Interviewer: The target is a bacterial RNA polymerase sigma factor: MEHFSDERVLFQTYYKDVFRACYYMLQNKYDAEDLCQDVFAKALSEDFRAIQNQKSWLLSIAMNMSRNYLKKKKRLLLKENFNFLSSKQFDNTQNIEQTIQINENKSELVDLMNKLPVRIRKVMVLKYVHDCKDKEIAQILKIPEGTVKSRHFKGKKLMEKFIEVDKNLLLEWRGHRE

The starting minibinder is: MKKLSKMSKFDKKFWRFLRKIVNDLDKLFEKYSSAFNNPDKFWALVKKKLGKKKSKKKFKKKKK

A model of the two together, with the target as the first chain:
Amino acid sequence: MEHFSDERVLFQTYYKDVFRACYYMLQNKYDAEDLCQDVFAKALSEDFRAIQNQKSWLLSIAMNMSRNYLKKKKRLLLKENFNFLSSKQFDNTQNIEQTIQINENKSELVDLMNKLPVRIRKVMVLKYVHDCKDKEIAQILKIPEGTVKSRHFKGKKLMEKFIEVDKNLLLEWRGHRE
Amino acid sequence: MKKLSKMSKFDKKFWRFLRKIVNDLDKLFEKYSSAFNNPDKFWALVKKKLGKKKSKKKFKKKKK
């Protein structure tokens, strides 16, 4: 008697990791849920049983699909730029910060990740959200380990700068020293 | 864990800072995300997408 299929076992083991990857890359819960489902639909349509490191493989799919989604979203926003209200919404961002300051403290990492170039963001997400080693990151992203190290260093420098200019993040950062 | 023991004081703080925020967000995901709080429903949605993907793959094979 079989309680879980091999497909369900793959899903059950990794679905939270895949969702996290999608969420930190996309910055939208509903888009991240949809993309995570697409990642598993793709993975389950292939010979996943032949894959030795299934976590790294799934994260690779997730990172590729996230990048493609972000490229498509950026292209669509550029096409709609003439009628887009983003310039007014940027001014309104300060008002949103003001009204949800305490509850949004936990989402500020996501906003911080959004400021990173996508190639650096992928490294930082795998490093700090998934606790991957540099060699694992290199395998997942199919880049040299030296490139992982340099992107990690640049990502830390950028995030340090962003923390310094964000009042709430800076206060939380200094509180961790205590 | 060997990684933490070799890290500088700053890198340890940076890692802990980011990890704490990640863990706090996981608590929000458990409350508000079907990926975390309703895995059976989320799995059903995956299977639905898999069925659609297999149908499109069969259609492409017939065209070639």
């Amino acid at each position: 008697m079989e309680h879980f299929s091999d497909e369900r076992v793959l899903f059950q083991t990794y679905y939270k990791d895949v969702f996290r990857a999608c969420y930190y890359m996309l910055q939208n819960k509903y888009d991240a849920e949809d993309l995570c489902q697409d990642v598993f639909a793709k993975a389950l349509s292939e010979d996943f049983r032949a894959i030795q490191n299934q976590k790294s493989w799934l994260l690779s799919i997730a990172m590729n699909m996230s990048r493609n989604y972000l490229k498509k979203k950026k292209r669509l926003l550029l096409k709609e730029n003439f009628n887009f209200l983003s310039s007014k919404q940027f001014d309104n961002t300060q008002n949103i910060e003001q009204t949800i300051q305490i509850n949004e403290n936990k989402s500020e990492l996501v906003d911080l990740m959004n400021k990173l170039p996508v190639r650096i963001r992928k490294v930082m997400v795998l490093k700090y959200v998934h606790d991957c080693k540099d060699k694992e990151i290199a395998q997942i992203l199919k880049i040299p380990e030296g490139t992982v190290k340099s992107r990690h260093f640049k990502g830390k420098k950028l995030m340090e700068k962003f923390i310094e200019v964000d009042k709430n993040l800076l206060l939380e950062w200094r509180g961790h020293r205590e | 864990m060997k990684k933490l023991s070799k890290m500088s004081k700053f890198d340890k703080k940076f890692w802990r800072f980011l990890r704490k925020i990640v863990n706090d967000l996981d608590k929000l995901f458990e409350k508000y995300s079907s990926a975390f709080n309703n895995p059976d429903k989320f799995w059903a949605l995956v299977k639905k997408k898999l069925g659609k993907k297999k149908s499109k793959k069969k259609f492409k094979k017939k065209k070639k």

Designer: All structures and binding changes here are computed, not measured, and reflect how a prediction model rates each variant's interface.

Interviewer: The first candidate changes the binder by L25F, F36S and L45V. L25 touches target Y24, F36 covers target K16, F19 and R20, and L45 meets target Q37. Better, worse or equivalent?

Designer: A worse binder, by prediction. F25 adds target Y23 and V45 keeps Q37, but S36 only grazes target Y15. Serine probably leaves the ring's patch uncovered, though the changes aren't tested separately.

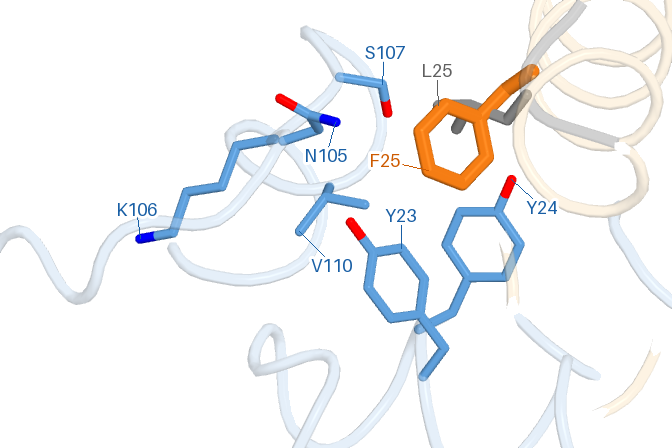
L25F near target Y23 and Y24, with the old side chain gray, the new one orange and target residues blue. Dashes in these pictures mark polar contacts in a single prediction; the text follows the consensus of the predictions, so the two can differ.

Interviewer: Next come K13I, V46W and K53S. K13 hydrogen-bonds to the backbone of target W173, V46 sits against target F11, Q37 and F40, and K53 touches target A41. Affinity-enhancing or reducing?

Designer: Expected to be strongly reducing, with the binder docked differently. I13 loses the hydrogen bond, S53 makes no lasting contact, and W46 meets target F11 and L44. Tryptophan may be too large for valine's place.

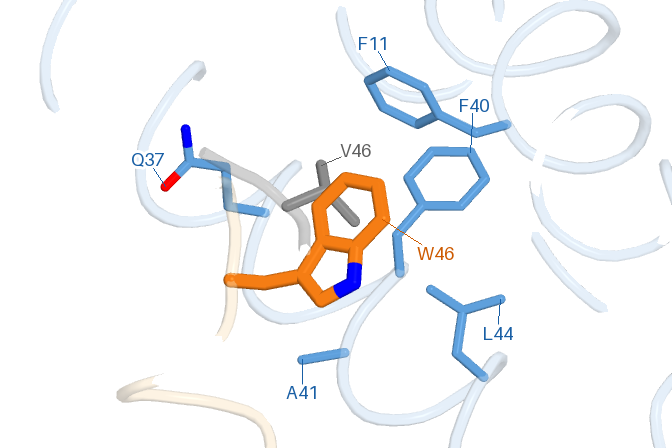
V46W with target F11, Q37, F40 and L44.

Interviewer: Take F14Y, W15Y and E30F. F14 nestles among target M124, Y128, K156, M159 and W173, W15 leans on target Y128, and E30 pairs with target K16. Is strength sacrificed?

Designer: Yes, in the prediction. Y15 gains a hydrogen bond to target D131, but F30 forfeits the salt bridge. Y14 bonds to the target backbone while leaving M124, Y128 and K156, so its hydroxyl may suit that largely greasy pocket poorly.

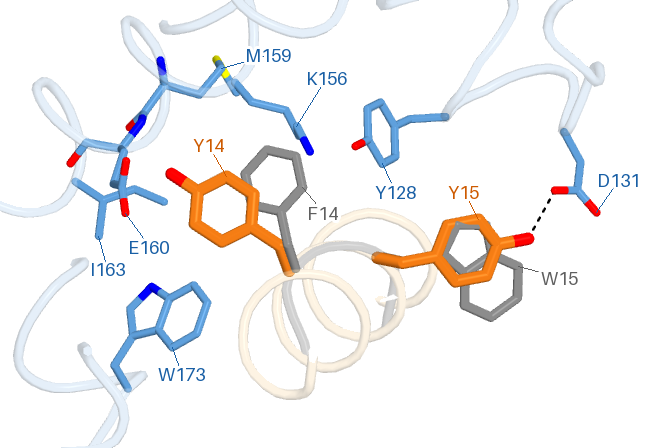
F14Y and W15Y with target Y128, D131, M159 and E160.

Interviewer: Now S34R, K53W and K57L. S34 hydrogen-bonds to target E33, K53 touches target A41, and K57 has no regular partner. Is this worse than the running best?

Designer: No, it is predicted to be about equivalent. R34 keeps the backbone bond to target E33, which needs no particular side chain. W53 rests on target S45 and L57 stays free, suggesting tolerant positions.

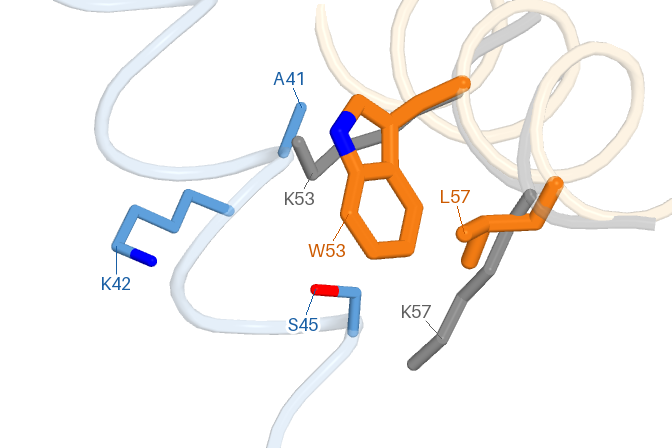
K53W and K57L near target A41, K42 and S45.

Interviewer: Evaluate K20A, V22H and F42Y. K20 touches target H176, V22 touches target V129, and F42 lies against target F11, E33, C36 and Q37.

Designer: Predicted to bind worse. A20 makes little contact, and Y42 keeps most neighbours while bonding to target E33's backbone. H22 turns to target R20 and Y24, and binder R19 loses its bond to V129's backbone. Leaving V129 may contribute.

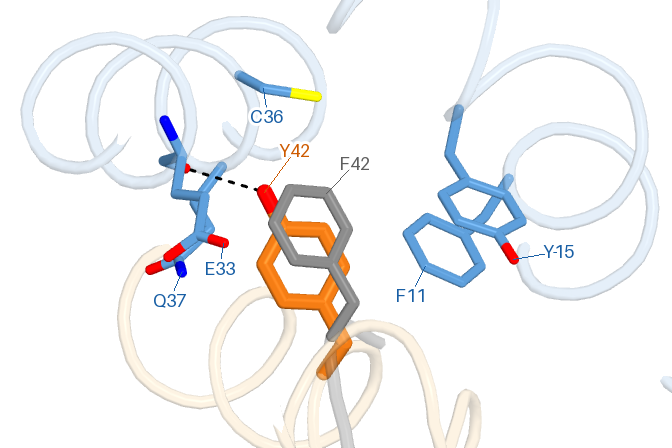
F42Y with target F11, E33, C36 and Q37.

Interviewer: What about K13M, W43D and V46N? K13 holds target W173, W43 spans target E7, R8, F11 and L44, and V46 meets target F11, Q37 and F40. Enhancing or reducing?

Designer: Expected to be sharply reducing. The model finds no reliable placement, so new contacts can't be read. Putting polar groups where two hydrophobic side chains cover target F11 is a plausible cause.

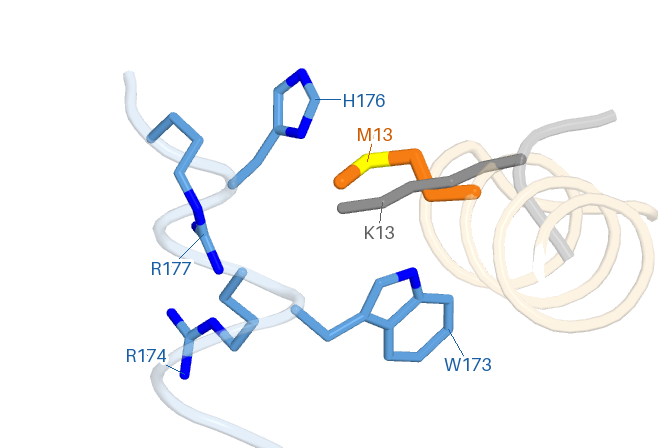
K13M near target W173 and R177.

Interviewer: Consider F10D, W43Y and K53R. F10 touches target E160 and W173, W43 covers the patch around target F11, and K53 meets target A41. Do they cost strength?

Designer: No, predicted strength is roughly preserved. D10 loses contact and R53 approaches the like-charged target K42, apparently at little net cost. Y43 retains target R8 and F11, so a smaller aromatic ring seems sufficient.

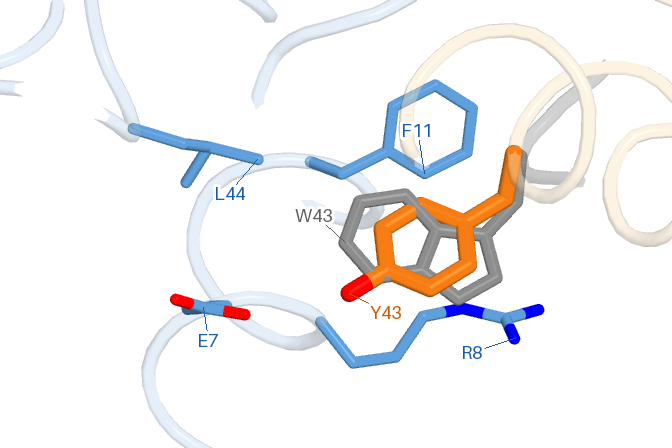
W43Y with target E7, R8, F11 and L44.

Interviewer: Then L18Y, F36E and F42N. L18 touches target Y128 and M159, while F36 and F42 cover the patches around target F19 and F11, respectively. Worse than the running best?

Designer: Yes, far worse in the model. Y18 adds target M124, E36 forms a salt bridge with target K29, and N42 hydrogen-bonds to target Q37. Those polar links probably cannot repay the loss of two rings' packing.

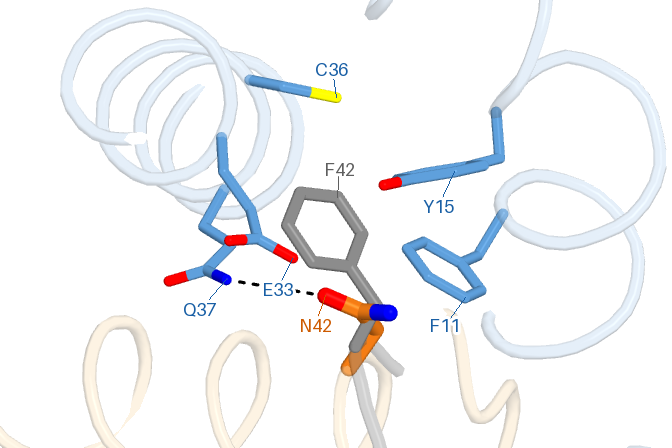
F42N with target F11, C36 and Q37.

Interviewer: How do V22E, F29M and P39E rate? V22 touches target V129, F29 lies on target F19 and Y23, and P39 rests on target Y15.

Designer: A much worse binder, as computed. E22 and E39 form salt bridges with target R20 and R8, but leave their old partners, and M29 gives up Y23. The binder shifts, and its D11 loses target K156. Charge pairing seems a poor substitute for the original fit.

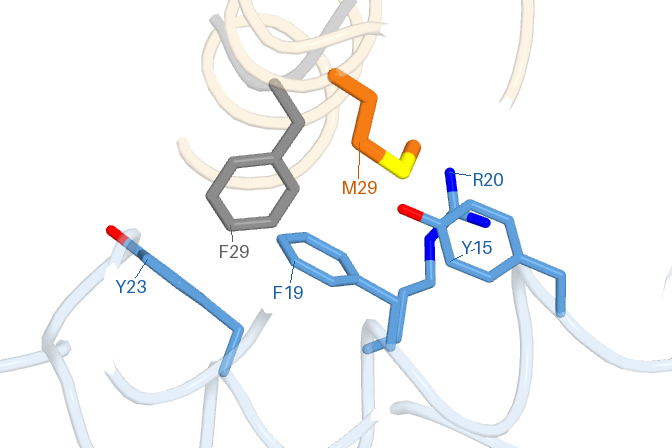
F29M with target F19, R20 and Y23.

Interviewer: Next are F17Y, V22G and L50Q. F17 contacts target I163, E172, W173 and H176, V22 meets target V129, and L50 touches target L44 and S45. Does affinity rise or fall?

Designer: It is expected to fall. Y17 touches only target L109, Q50 bonds to target L44's backbone, and G22 leaves V129. Binder R19 loses its bonds to the backbone of target Y128 and V129. Reduced hydrophobic packing along the first helix may be responsible.

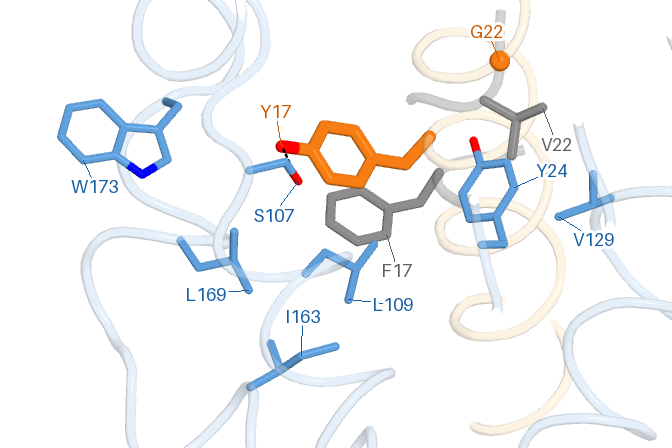
F17Y and V22G with target L109, V129, I163 and W173.

Interviewer: Take W15Y, I21H and A35V. W15 touches target Y128, I21 target L109, and A35 target F19. Is strength sacrificed?

Designer: No, predicted strength improves, and this becomes the running best. Each keeps its partner: Y15 adds a hydrogen bond to target D131, H21 adds one to target E172, and V35 also reaches target Y15 and E33. Extending contacts without surrendering packing probably helps, though W15Y also appears in an earlier, weaker candidate and can't claim the credit alone.

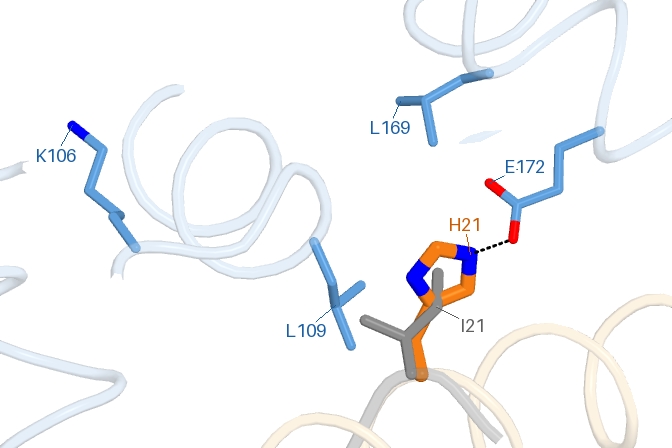
I21H with target L109 and E172.

Interviewer: On that design, try F14W, Y15V and H21N. F14 fills the pocket by target M124, Y15 bonds to target D131, and H21 to target E172. Worse than the running best?

Designer: Yes, predicted worse. W14 loses target M124 and Y128, V15 loses contact, and N21 bonds to target S107 instead. The loosened hold around Y128 is a likely cause.

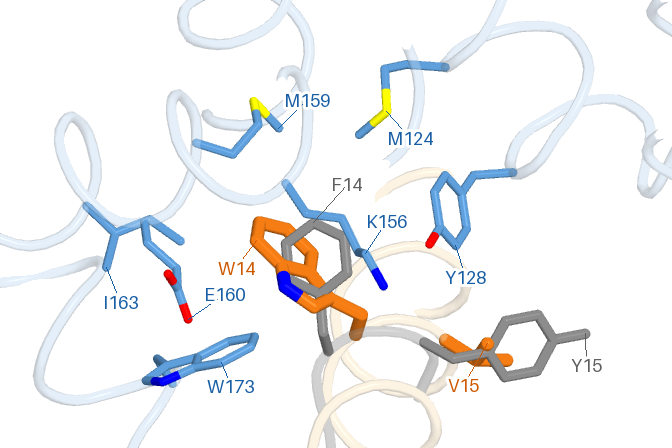
F14W and Y15V with target M124, Y128, K156 and W173.

Interviewer: Evaluate D26E, P39Q and K53P. D26 pairs with target R20, P39 rests on target Y15, and K53 now touches target S45.

Designer: Far worse, by prediction. E26 keeps the salt bridge, Q39 adds target F11 and Q12, and P53 loses contact. The contacts hardly explain so large a drop. Proline inside the second helix may distort it, or losing P39 may loosen its start.

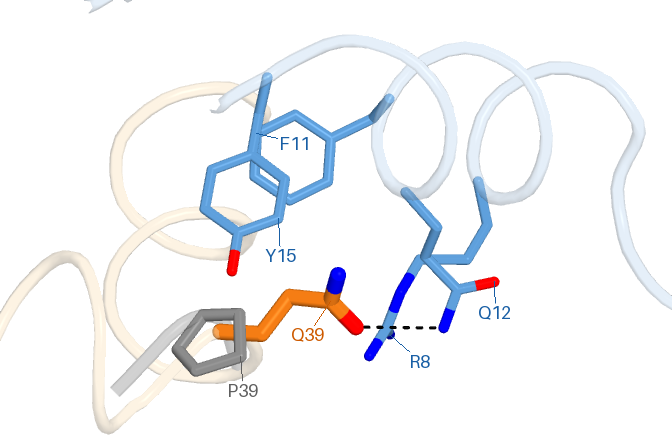
P39Q with target F11, Q12 and Y15.

Interviewer: Now R16Y, L18I and S34L. R16 touches target E178, L18 meets target L109 and Y128, and S34 bonds to target E33. Enhancing or reducing?

Designer: Expected to be enhancing, so this becomes the running best. Y16 has no lasting partner, I18 keeps both neighbours, and L34 bonds to target E33 through its backbone. Binder S33 gains target F19 and a bond to E33. The loop may sit better, but the contacts don't single out a cause.

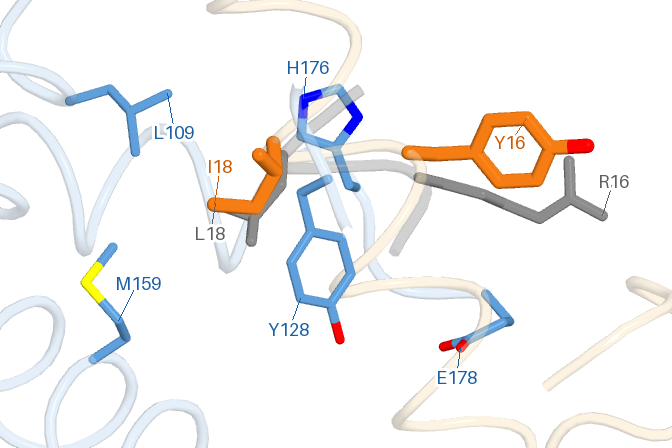
L18I and R16Y with target L109, Y128 and E178.

Interviewer: Consider F29L, F36M and K63R. F29 lies on target F19 and Y23, F36 on target K16 and F19, and K63 is unengaged. Do they cost strength?

Designer: Yes, the model predicts a loss. L29 and M36 keep those partners, M36 adds target R20, and R63 stays free. Contacts alone don't explain it, but flat rings may fit this aromatic patch better.

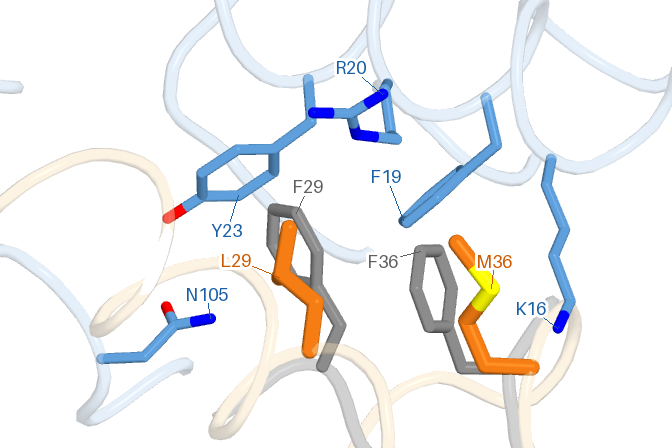
F36M and F29L with target K16, F19, R20 and Y23.

Interviewer: Which design is best overall?

Designer: The one carrying W15Y, R16Y, L18I, I21H, S34L and A35V, predicted to bind better than the start: MKKLSKMSKFDKKFYYFIRKHVNDLDKLFEKYSLVFNNPDKFWALVKKKLGKKKSKKKFKKKKK

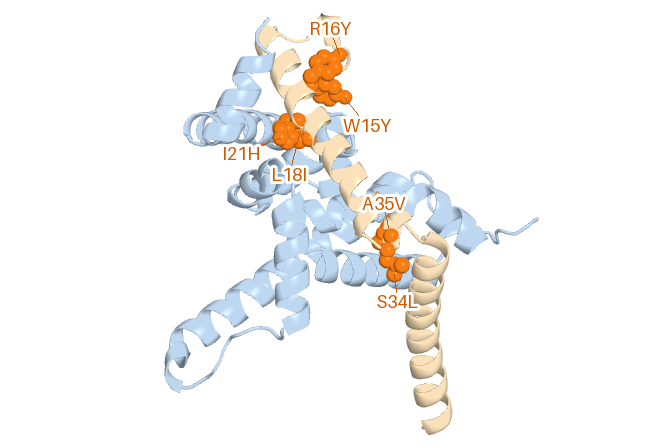
The final complex, with the target pale blue, the binder pale orange and side chains that differ from the start as orange spheres.

Interviewer: What does this target want from a binder?

Designer: The predictions favor hydrophobic cover on three patches, though changes come in groups, so individual roles are inferred. Binder F14 and F17, with compact I18 and V22, cover the region around target Y128, V129 and W173. Binder F29, V35 and F36 surround target F19. Binder F42, small V46 and an aromatic at 43 cover target F11.

Polar contacts are favored where they supplement that packing: binder Y15 with target D131, H21 with target E172, and salt bridges from binder D11, D26, E30 and K49. Binder positions 10, 34 and 57 look tolerant. The predictions argue against trading anchoring rings for polar or flexible side chains, enlarging 14 or 46, replacing K13, V22 or P39, and putting proline within the second helix.